# Nanobody swaps against a PIN-domain protein

Our target was a putative nucleic acid-binding protein from Chromatiaceae that contains a PIN domain.

Target sequence, possibly one domain of the protein: MPDCRVVNASPLITLAKVGQLGLLEEPGFALIIPDPVAREVLRWPAEDPARKALSAGWGGTPVPVAPDVDIMEWGLGPGESGVLTLARSRQCVAVIDDGAARAAAVALGVRLTGTLGLVLRAARLGRIASAAEILEQLIDVGLRLNNDVVRDALAQVTGESWPRR

Starting nanobody, numbered sequentially along the chain: QVQLQESGGGLVQSGGSLRLSCAASRNISSIDVMGWYRQAPGNQRELVASIANDDSAAYVDSVKGRFTISRDIAENTVYLQMNSLNPEDTAVYYCKGFIFYEELNKEYWGKGTQVTVSS

In silico complex, binder last:
């Protein structure tokens, strides 16, 4: 059976701003957008690239979710709670960048990646030429990344320097 | 590859405290999530606490208010401060590191340290 990813709002918004929503369209992964995530994206300004993409049907029909009670106890936002609930119930990879939500995902036994992981995987698979270039663009539009994590990840996965020269 | 080494276990009276340490072979600022797990005899290994690389922490209900997970980047070590211990906390405690960029959900485990809480 094909694998799946449940995506939070932050990866959608930041990837869309740099024209990289295609990283979520990897063959072999069904993309799931929880309804509370879609609602969050649709509250952004009308010109926002992620809002425009979702309004045009990108990513398919958002999936309704009532967050599990134990997940609600972690004090996360409704989007993150929906992501973790669906990712656990459907055994999908959660795509989350927020630290509290990532710690919760590990605590719940939910498979996890983030925007950094998507970029690194795309570069490893040859779907993009430079992970470092895309990561610079993502940081410029507001993605928060730990520089030590990025430096180590680029060195291990692509051999690229961080920061770029 | 990440190597993890736990220490600080031992025998303690009920109501006492212990601090577990997990030394990493890699700069812990580059490890996405680290956590403590425990396994009592005859049981499955269960999460106790986790900490992300921005120091956001999560705890299971049975240890909330009694246990604190923290990091010391300079010492390259993750700690589990365990207060108000009771016999149900008796287990082998394992440190776990999680590095997502090497594979989706790449995991590294330590060898474990025994904690025994006597009545």
């Amino acid at each position: 059976m094909p694998d799946c990813r449940v995506v939070n709002a932050s990866p959608l918004i930041t990837l869309a701003k740099v024209g990289q929503l295609g990283l979520l369209e990897e063959p072999g992964f069904a993309l799931i957008i929880p309804d509370p995530v879609a609602r969050e994206v649709l509250r952004w300004p009308a010109e926002d690239p992620a809002r425009k993409a979702l309004s045009a049907g990108w990513g398919g029909t958002p999936v309704p979710v009532a967050p599990d009670v134990d997940i609600m106890e972690w004090g996360l936002g409704p989007g993150e709670s929906g992501v973790l609930t669906l990712a656990r119930s459907r055994q999908c990879v959660a795509v989350i960048d927020d630290g509290a939500a990532r710690a919760a995902a590990v605590a719940l036994g939910v498979r996890l990646t983030g925007t950094l992981g998507l970029v690194l995987r795309a570069a490893r698979l040859g779907r993009i030429a430079s992970a470092a270039e895309i990561l610079e663009q993502l940081i410029d539009v507001g993605l928060r990344l730990n520089n030590d994590v990025v430096r180590d990840a680029l060195a291990q996965v692509t051999g690229e320097s961080w920061p770029r020269r | 590859q990440v190597q993890l080494q736990e220490s600080g276990g031992g025998l303690v009276q009920s109501g006492g405290s212990l601090r577990l340490s997990c030394a990493a072979s890699r700069n812990i600022s580059s490890i996405d999530v680290m956590g403590w797990y425990r396994q009592a005899p005859g049981n499955q290994r269960e999460l106790v606490a986790s900490i992300a690389n921005d120091d956001s922490a999560a705890y299971v209900d049975s240890v909330k208010g009694r246990f604190t997970i923290s990091r010391d980047i300079a010492e390259n070590t993750v700690y589990l401060q365990m207060n108000s211990l009771n016999p149900e906390d008796t287990a082998v405690y394992y440190c776990k590191g999680f590095i997502f960029y090497e594979e989706l959900n790449k995991e590294y485990w330590g060898k474990g340290t025994q904690v025994t809480v006597s009545s």

Every structure and outcome you will meet here was computed, not measured.

## Step 1: Ser29→Leu + Phe100→Ile

We began with Ser29→Leu in the binder's CDR1 loop and Phe100→Ile in CDR3, and the pair ranked worse than the start. Leu29 still touched target Asp148 but could not keep serine's hydrogen bond to it. Phe100 had rested against target Arg102, whereas isoleucine lay against target Leu112 and Thr113. Either swap could have been responsible.

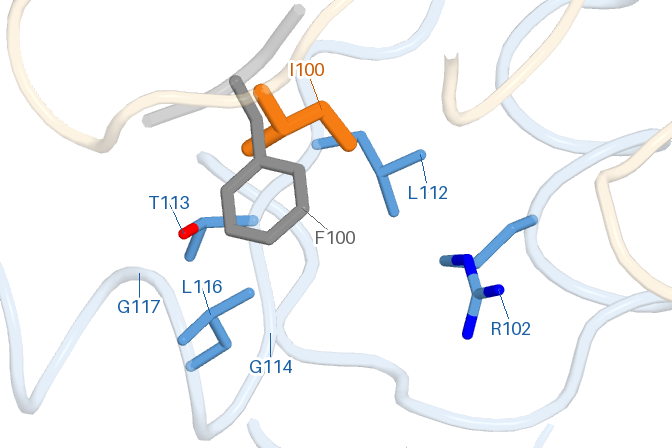
Phe100→Ile near target Arg102, Leu112 and Thr113, with the old side chain gray, the new one orange and target residues blue. Each close-up shows one of several predicted models, with close polar atoms joined by dashes; the text follows the consensus of the predictions, so the two can differ.

## Step 2: Asp54→Arg + Tyr101→His

Asp54→Arg in CDR2 with Tyr101→His in CDR3 was predicted to weaken binding greatly, and the variant could not be placed reliably. Asp54 had only grazed target Gly99. Tyr101 had covered target Leu120, Ala153, Gln156 and Val157 and hydrogen-bonded to Asp152. A smaller, more polar ring might suit that largely greasy patch poorly, though the charge reversal at 54 could also have mattered.

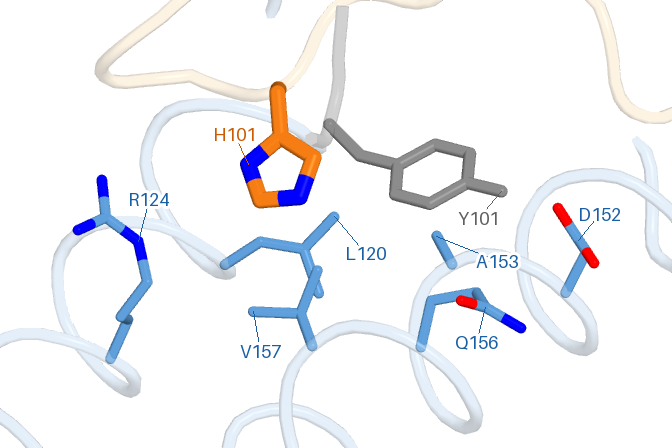
Tyr101→His, with the variant laid onto the earlier pose, near target Leu120, Asp152, Ala153 and Val157.

## Step 3: Ile31→Leu + Tyr101→Asn

With Ile31→Leu in CDR1 and Tyr101→Asn, predicted affinity fell sharply, and no dependable binding arrangement emerged. Ile31 had made no lasting contact with the target, so the lost tyrosine ring was the likelier cause, although this pair could not settle it.

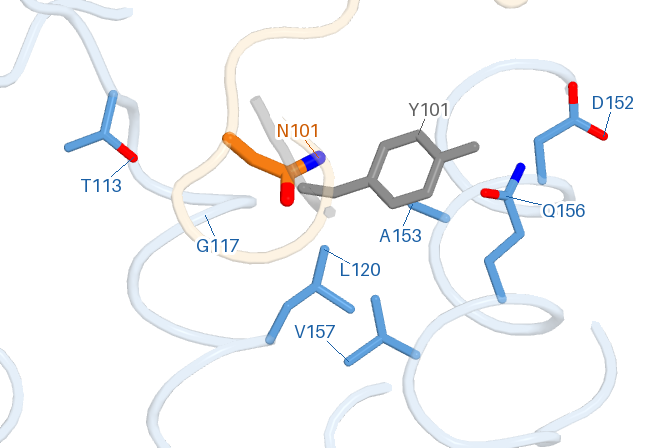
Tyr101→Asn near target Leu120, Asp152, Ala153 and Val157.

## Step 4: Asp32→Ala

Asp32→Ala, in CDR1, ranked far worse. The aspartate had formed a salt bridge with target Arg102. Alanine has no charge to offer, and the binder's position became uncertain, suggesting that this pairing helped anchor it.

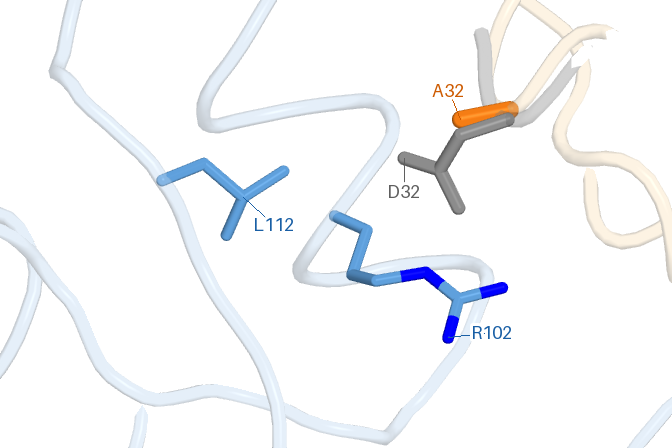
Asp32→Ala beside target Arg102 and Leu112.

## Step 5: Leu104→Val

Leu104→Val, in CDR3, was predicted to strengthen binding and became the running best. Leucine had leaned on target Phe29, while the shorter valine had no steady partner. Elsewhere, binder Asp54 gained a hydrogen bond to the backbone of target Gly99, and binder Glu103 gained a salt bridge with target Arg121, although Tyr101 lost its bond to target Asp152. Perhaps a smaller residue let the loop settle more comfortably.

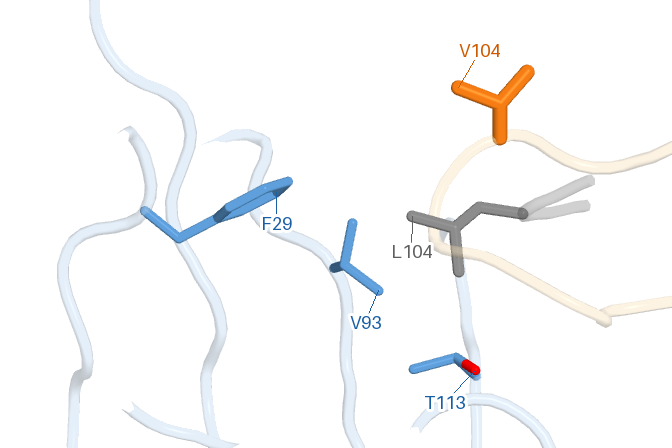
Leu104→Val near target Phe29, Val93 and Thr113.

## Step 6: Ala52→Ser

On that new background, Ala52→Ser in CDR2 ranked worse. Serine kept alanine's contact with target Gly99 and added a hydrogen bond to its backbone. But binder Asp54 lost its own bond there, and binder Val33 left target Arg102. So a new hydrogen bond need not be a net gain: here it may simply have displaced another.

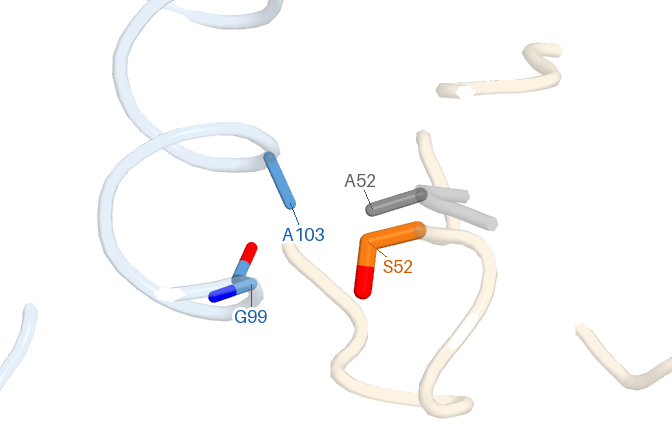
Ala52→Ser beside target Gly99 and Ala103.

## Step 7: Glu103→Ile

Predicted affinity fell with Glu103→Ile in CDR3. Glutamate had both touched target Arg121 and formed a salt bridge with it. Isoleucine kept only the touch, which suggested that the charge was the useful part.

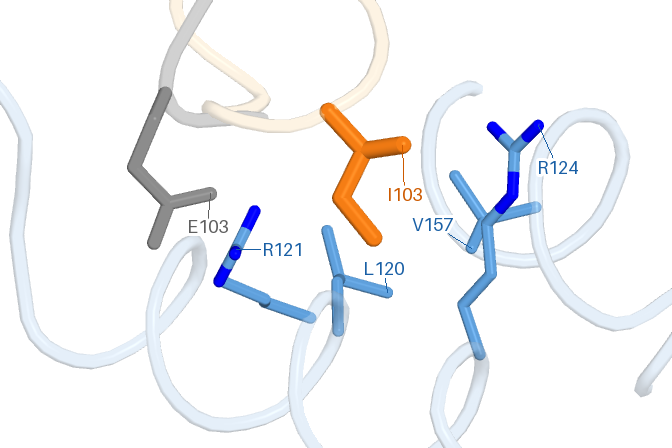
Glu103→Ile, with the old binder laid onto the new pose, near target Arg121 and Arg124.

## Step 8: Tyr101→Ile

Tyr101→Ile was predicted to weaken binding. In the running best, tyrosine sat against target Leu120 and Ala153, whereas isoleucine only brushed Gln156 and Val157. Binder Glu102 picked up contacts with target Leu120 and Arg124, apparently without compensating. Being hydrophobic did not seem to be enough at 101.

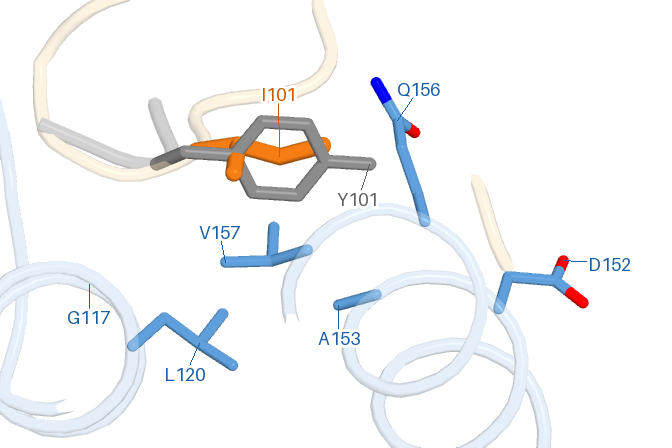
Tyr101→Ile near target Leu120, Ala153, Gln156 and Val157.

## Step 9: Glu102→Gly

Next door in CDR3, Glu102→Gly ranked far worse. Glutamate had lain against target Arg121, and glycine merely skimmed target Thr113 and Gly117. Farther away, binder Ser50 lost its hydrogen bond to the backbone of target Ala103. Removing the side chain may have both emptied space and loosened the loop.

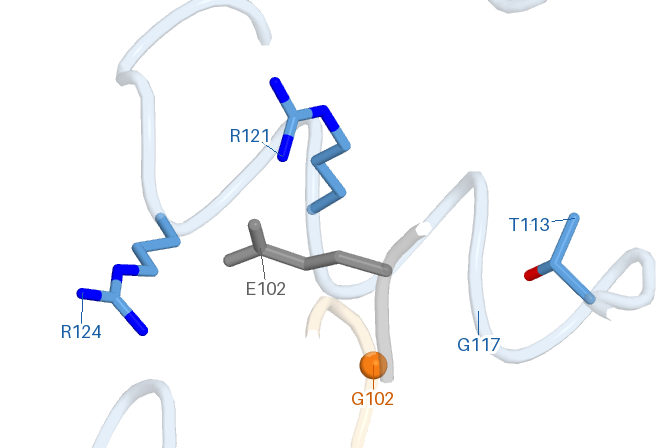
Glu102→Gly near target Thr113, Gly117, Arg121 and Arg124.

## Step 10: Tyr101→Asn

Tyr101→Asn, now on its own, sent predicted affinity steeply down and left the binder without a trustworthy placement. A short polar amide presumably could not replace the ring against target Leu120 and Ala153. This swap alone could therefore have accounted for step 3.

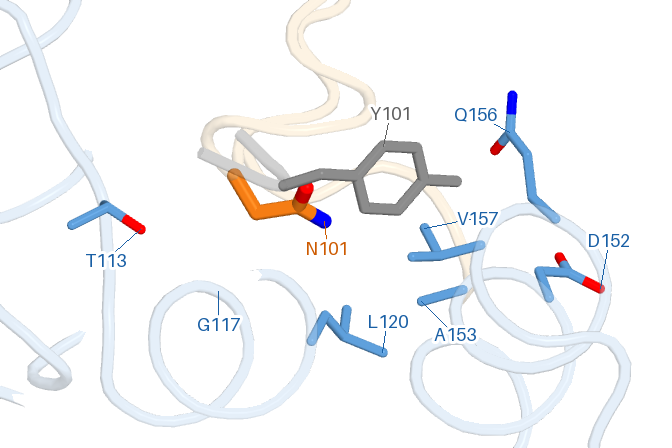
Tyr101→Asn among target Gly117, Leu120, Ala153 and Val157.

## Step 11: Asp32→Glu + Val104→Ser

Asp32→Glu with Val104→Ser ranked better, and both were carried into the running best. Glutamate kept the salt bridge with target Arg102 and, being one carbon longer, also reached target Val149. Serine, like valine, had no regular contact with the target, and binder Asp54 lost its hold on target Gly99. The added reach was a plausible explanation, but neither swap was tested alone.

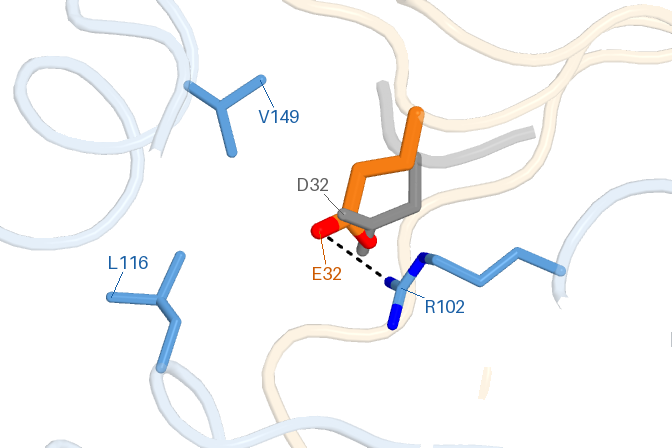
Asp32→Glu near target Arg102, Leu116 and Val149.

## Step 12: Tyr101→Leu

Tyr101→Leu was predicted to weaken binding severely. Tyrosine had been nestled against target Leu120, Ala153 and Val157, while leucine made only glancing contact with Gly117, Leu120, Ala153 and Gln156. As with isoleucine, a branched chain apparently could not fill the space of a long, flat ring.

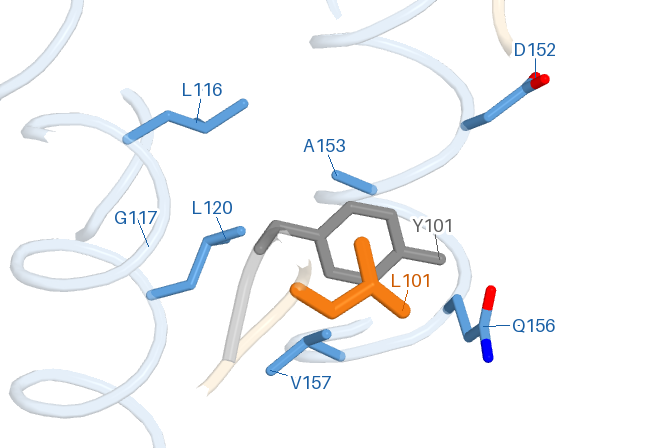
Tyr101→Leu near target Gly117, Leu120, Ala153, Gln156 and Val157.

## Step 13: Glu102→Gln

Predicted affinity rose with Glu102→Gln, which joined the running best. By this point the glutamate was forming a salt bridge with target Arg124, and glutamine traded that for a hydrogen bond to target Gln156. An amide keeps the same length and can donate hydrogen bonds as well as accept them. Taken with the glycine result, this suggested that position 102 benefited from a polar side chain with some reach, but did not need a charge.

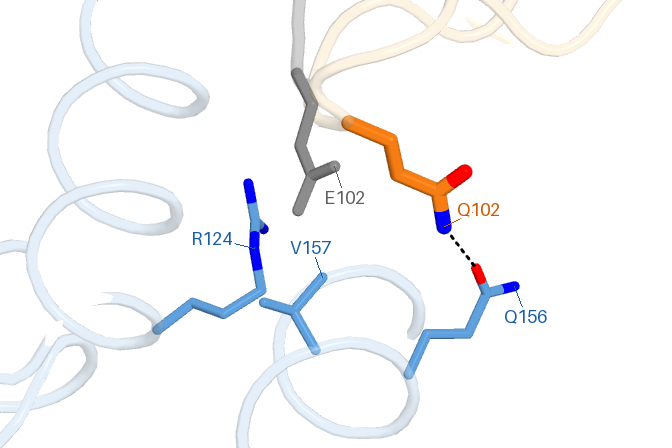
Glu102→Gln near target Arg124, Gln156 and Val157.

## Step 14: Ser50→Leu

Back in CDR2, Ser50→Leu ranked worse. Serine had touched target Val106 and hydrogen-bonded to the backbone of Ala103. Leucine spread across target Ala103, Val106 and Ala107 but gave up that bond, and binder Ser56 lost its bond to the backbone of target Ala100. The extra bulk may have pushed the loop off this helix.

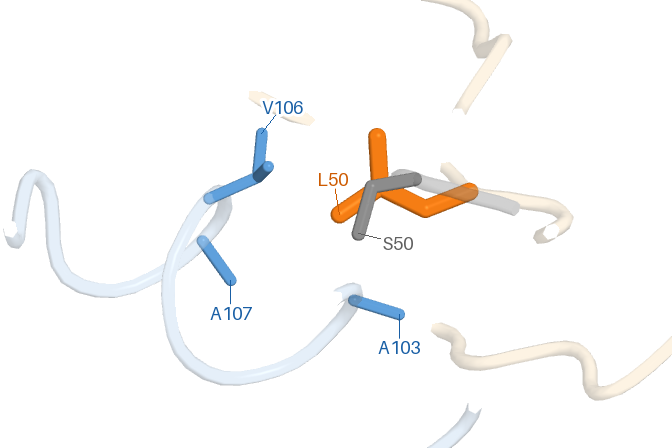
Ser50→Leu against target Ala103, Val106 and Ala107.

## Step 15: Ser50→Leu + Ala52→Ser

Together, Ser50→Leu and Ala52→Ser lowered predicted affinity greatly. Leu50 again replaced a hydrogen bond with nonpolar contact, and Ser52 touched target Gly99, as alanine had, without bonding to it. Binder Ser56 again lost its bond to target Ala100, and binder Ala58 came away from target Ala103. Each swap had ranked worse alone, and their costs appeared to accumulate.

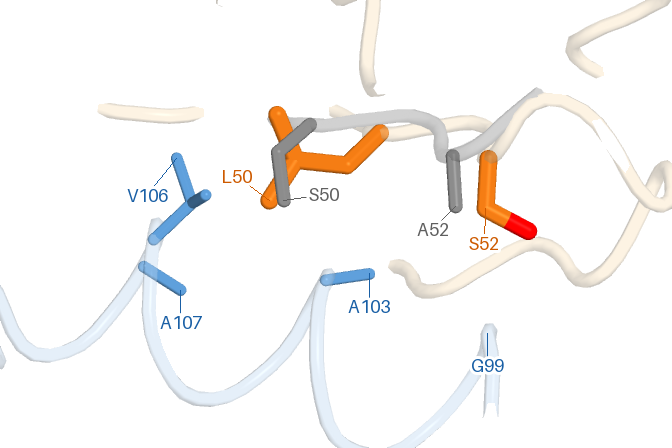
Ser50→Leu + Ala52→Ser beside target Gly99, Ala103, Val106 and Ala107.

## The final design

The best design overall came from step 13 and carried Asp32→Glu + Glu102→Gln + Leu104→Ser. It ranked far better than the start, and its interface was predicted with confidence.

Final sequence: QVQLQESGGGLVQSGGSLRLSCAASRNISSIEVMGWYRQAPGNQRELVASIANDDSAAYVDSVKGRFTISRDIAENTVYLQMNSLNPEDTAVYYCKGFIFYQESNKEYWGKGTQVTVSS

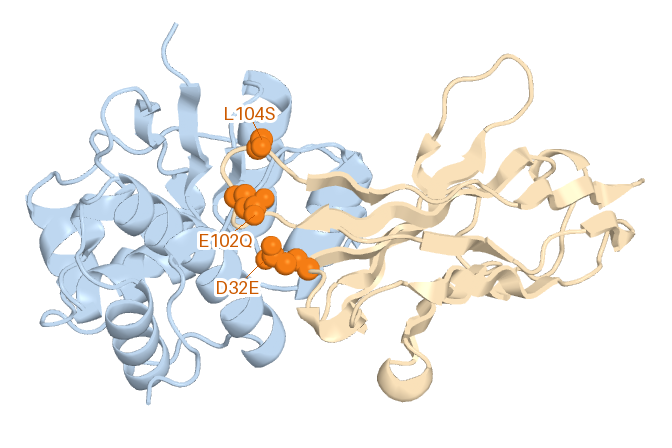
The whole final complex, with the target pale blue, the binder pale orange and the side chains that differ from the start as orange spheres.

## What this target wants from a binder

So what did the predictions favor? First, tyrosine at binder position 101, which ended up against target Leu116, Leu120, Val149, Ala153 and Val157. Every smaller replacement, polar or greasy, belonged to a design that ranked worse.

Second, they favored acids facing the target's arginines: binder position 32 opposite Arg102, and binder Glu103, whose final partner was Arg124. At binder position 102 they preferred a neutral glutamine reaching target Gln156, and at 104 a residue smaller than leucine, with no contact required.

Third, they favored small residues along the target helix from Gly99 to Ala107, with binder Ser50 and Ser56 bonding to its backbone and Ala52 fitting close. Binder Val33, Phe98 and Phe100 covered target Val106, while binder Arg26, Ser29 and Ser30 supplied polar partners for target Asp148 and Asp152, though none of those was tested alone.

The predictions argued against shrinking the ring at binder position 101, removing the charge at 32 or 103, putting glycine at 102, and adding bulk at 50 or a hydroxyl at 52.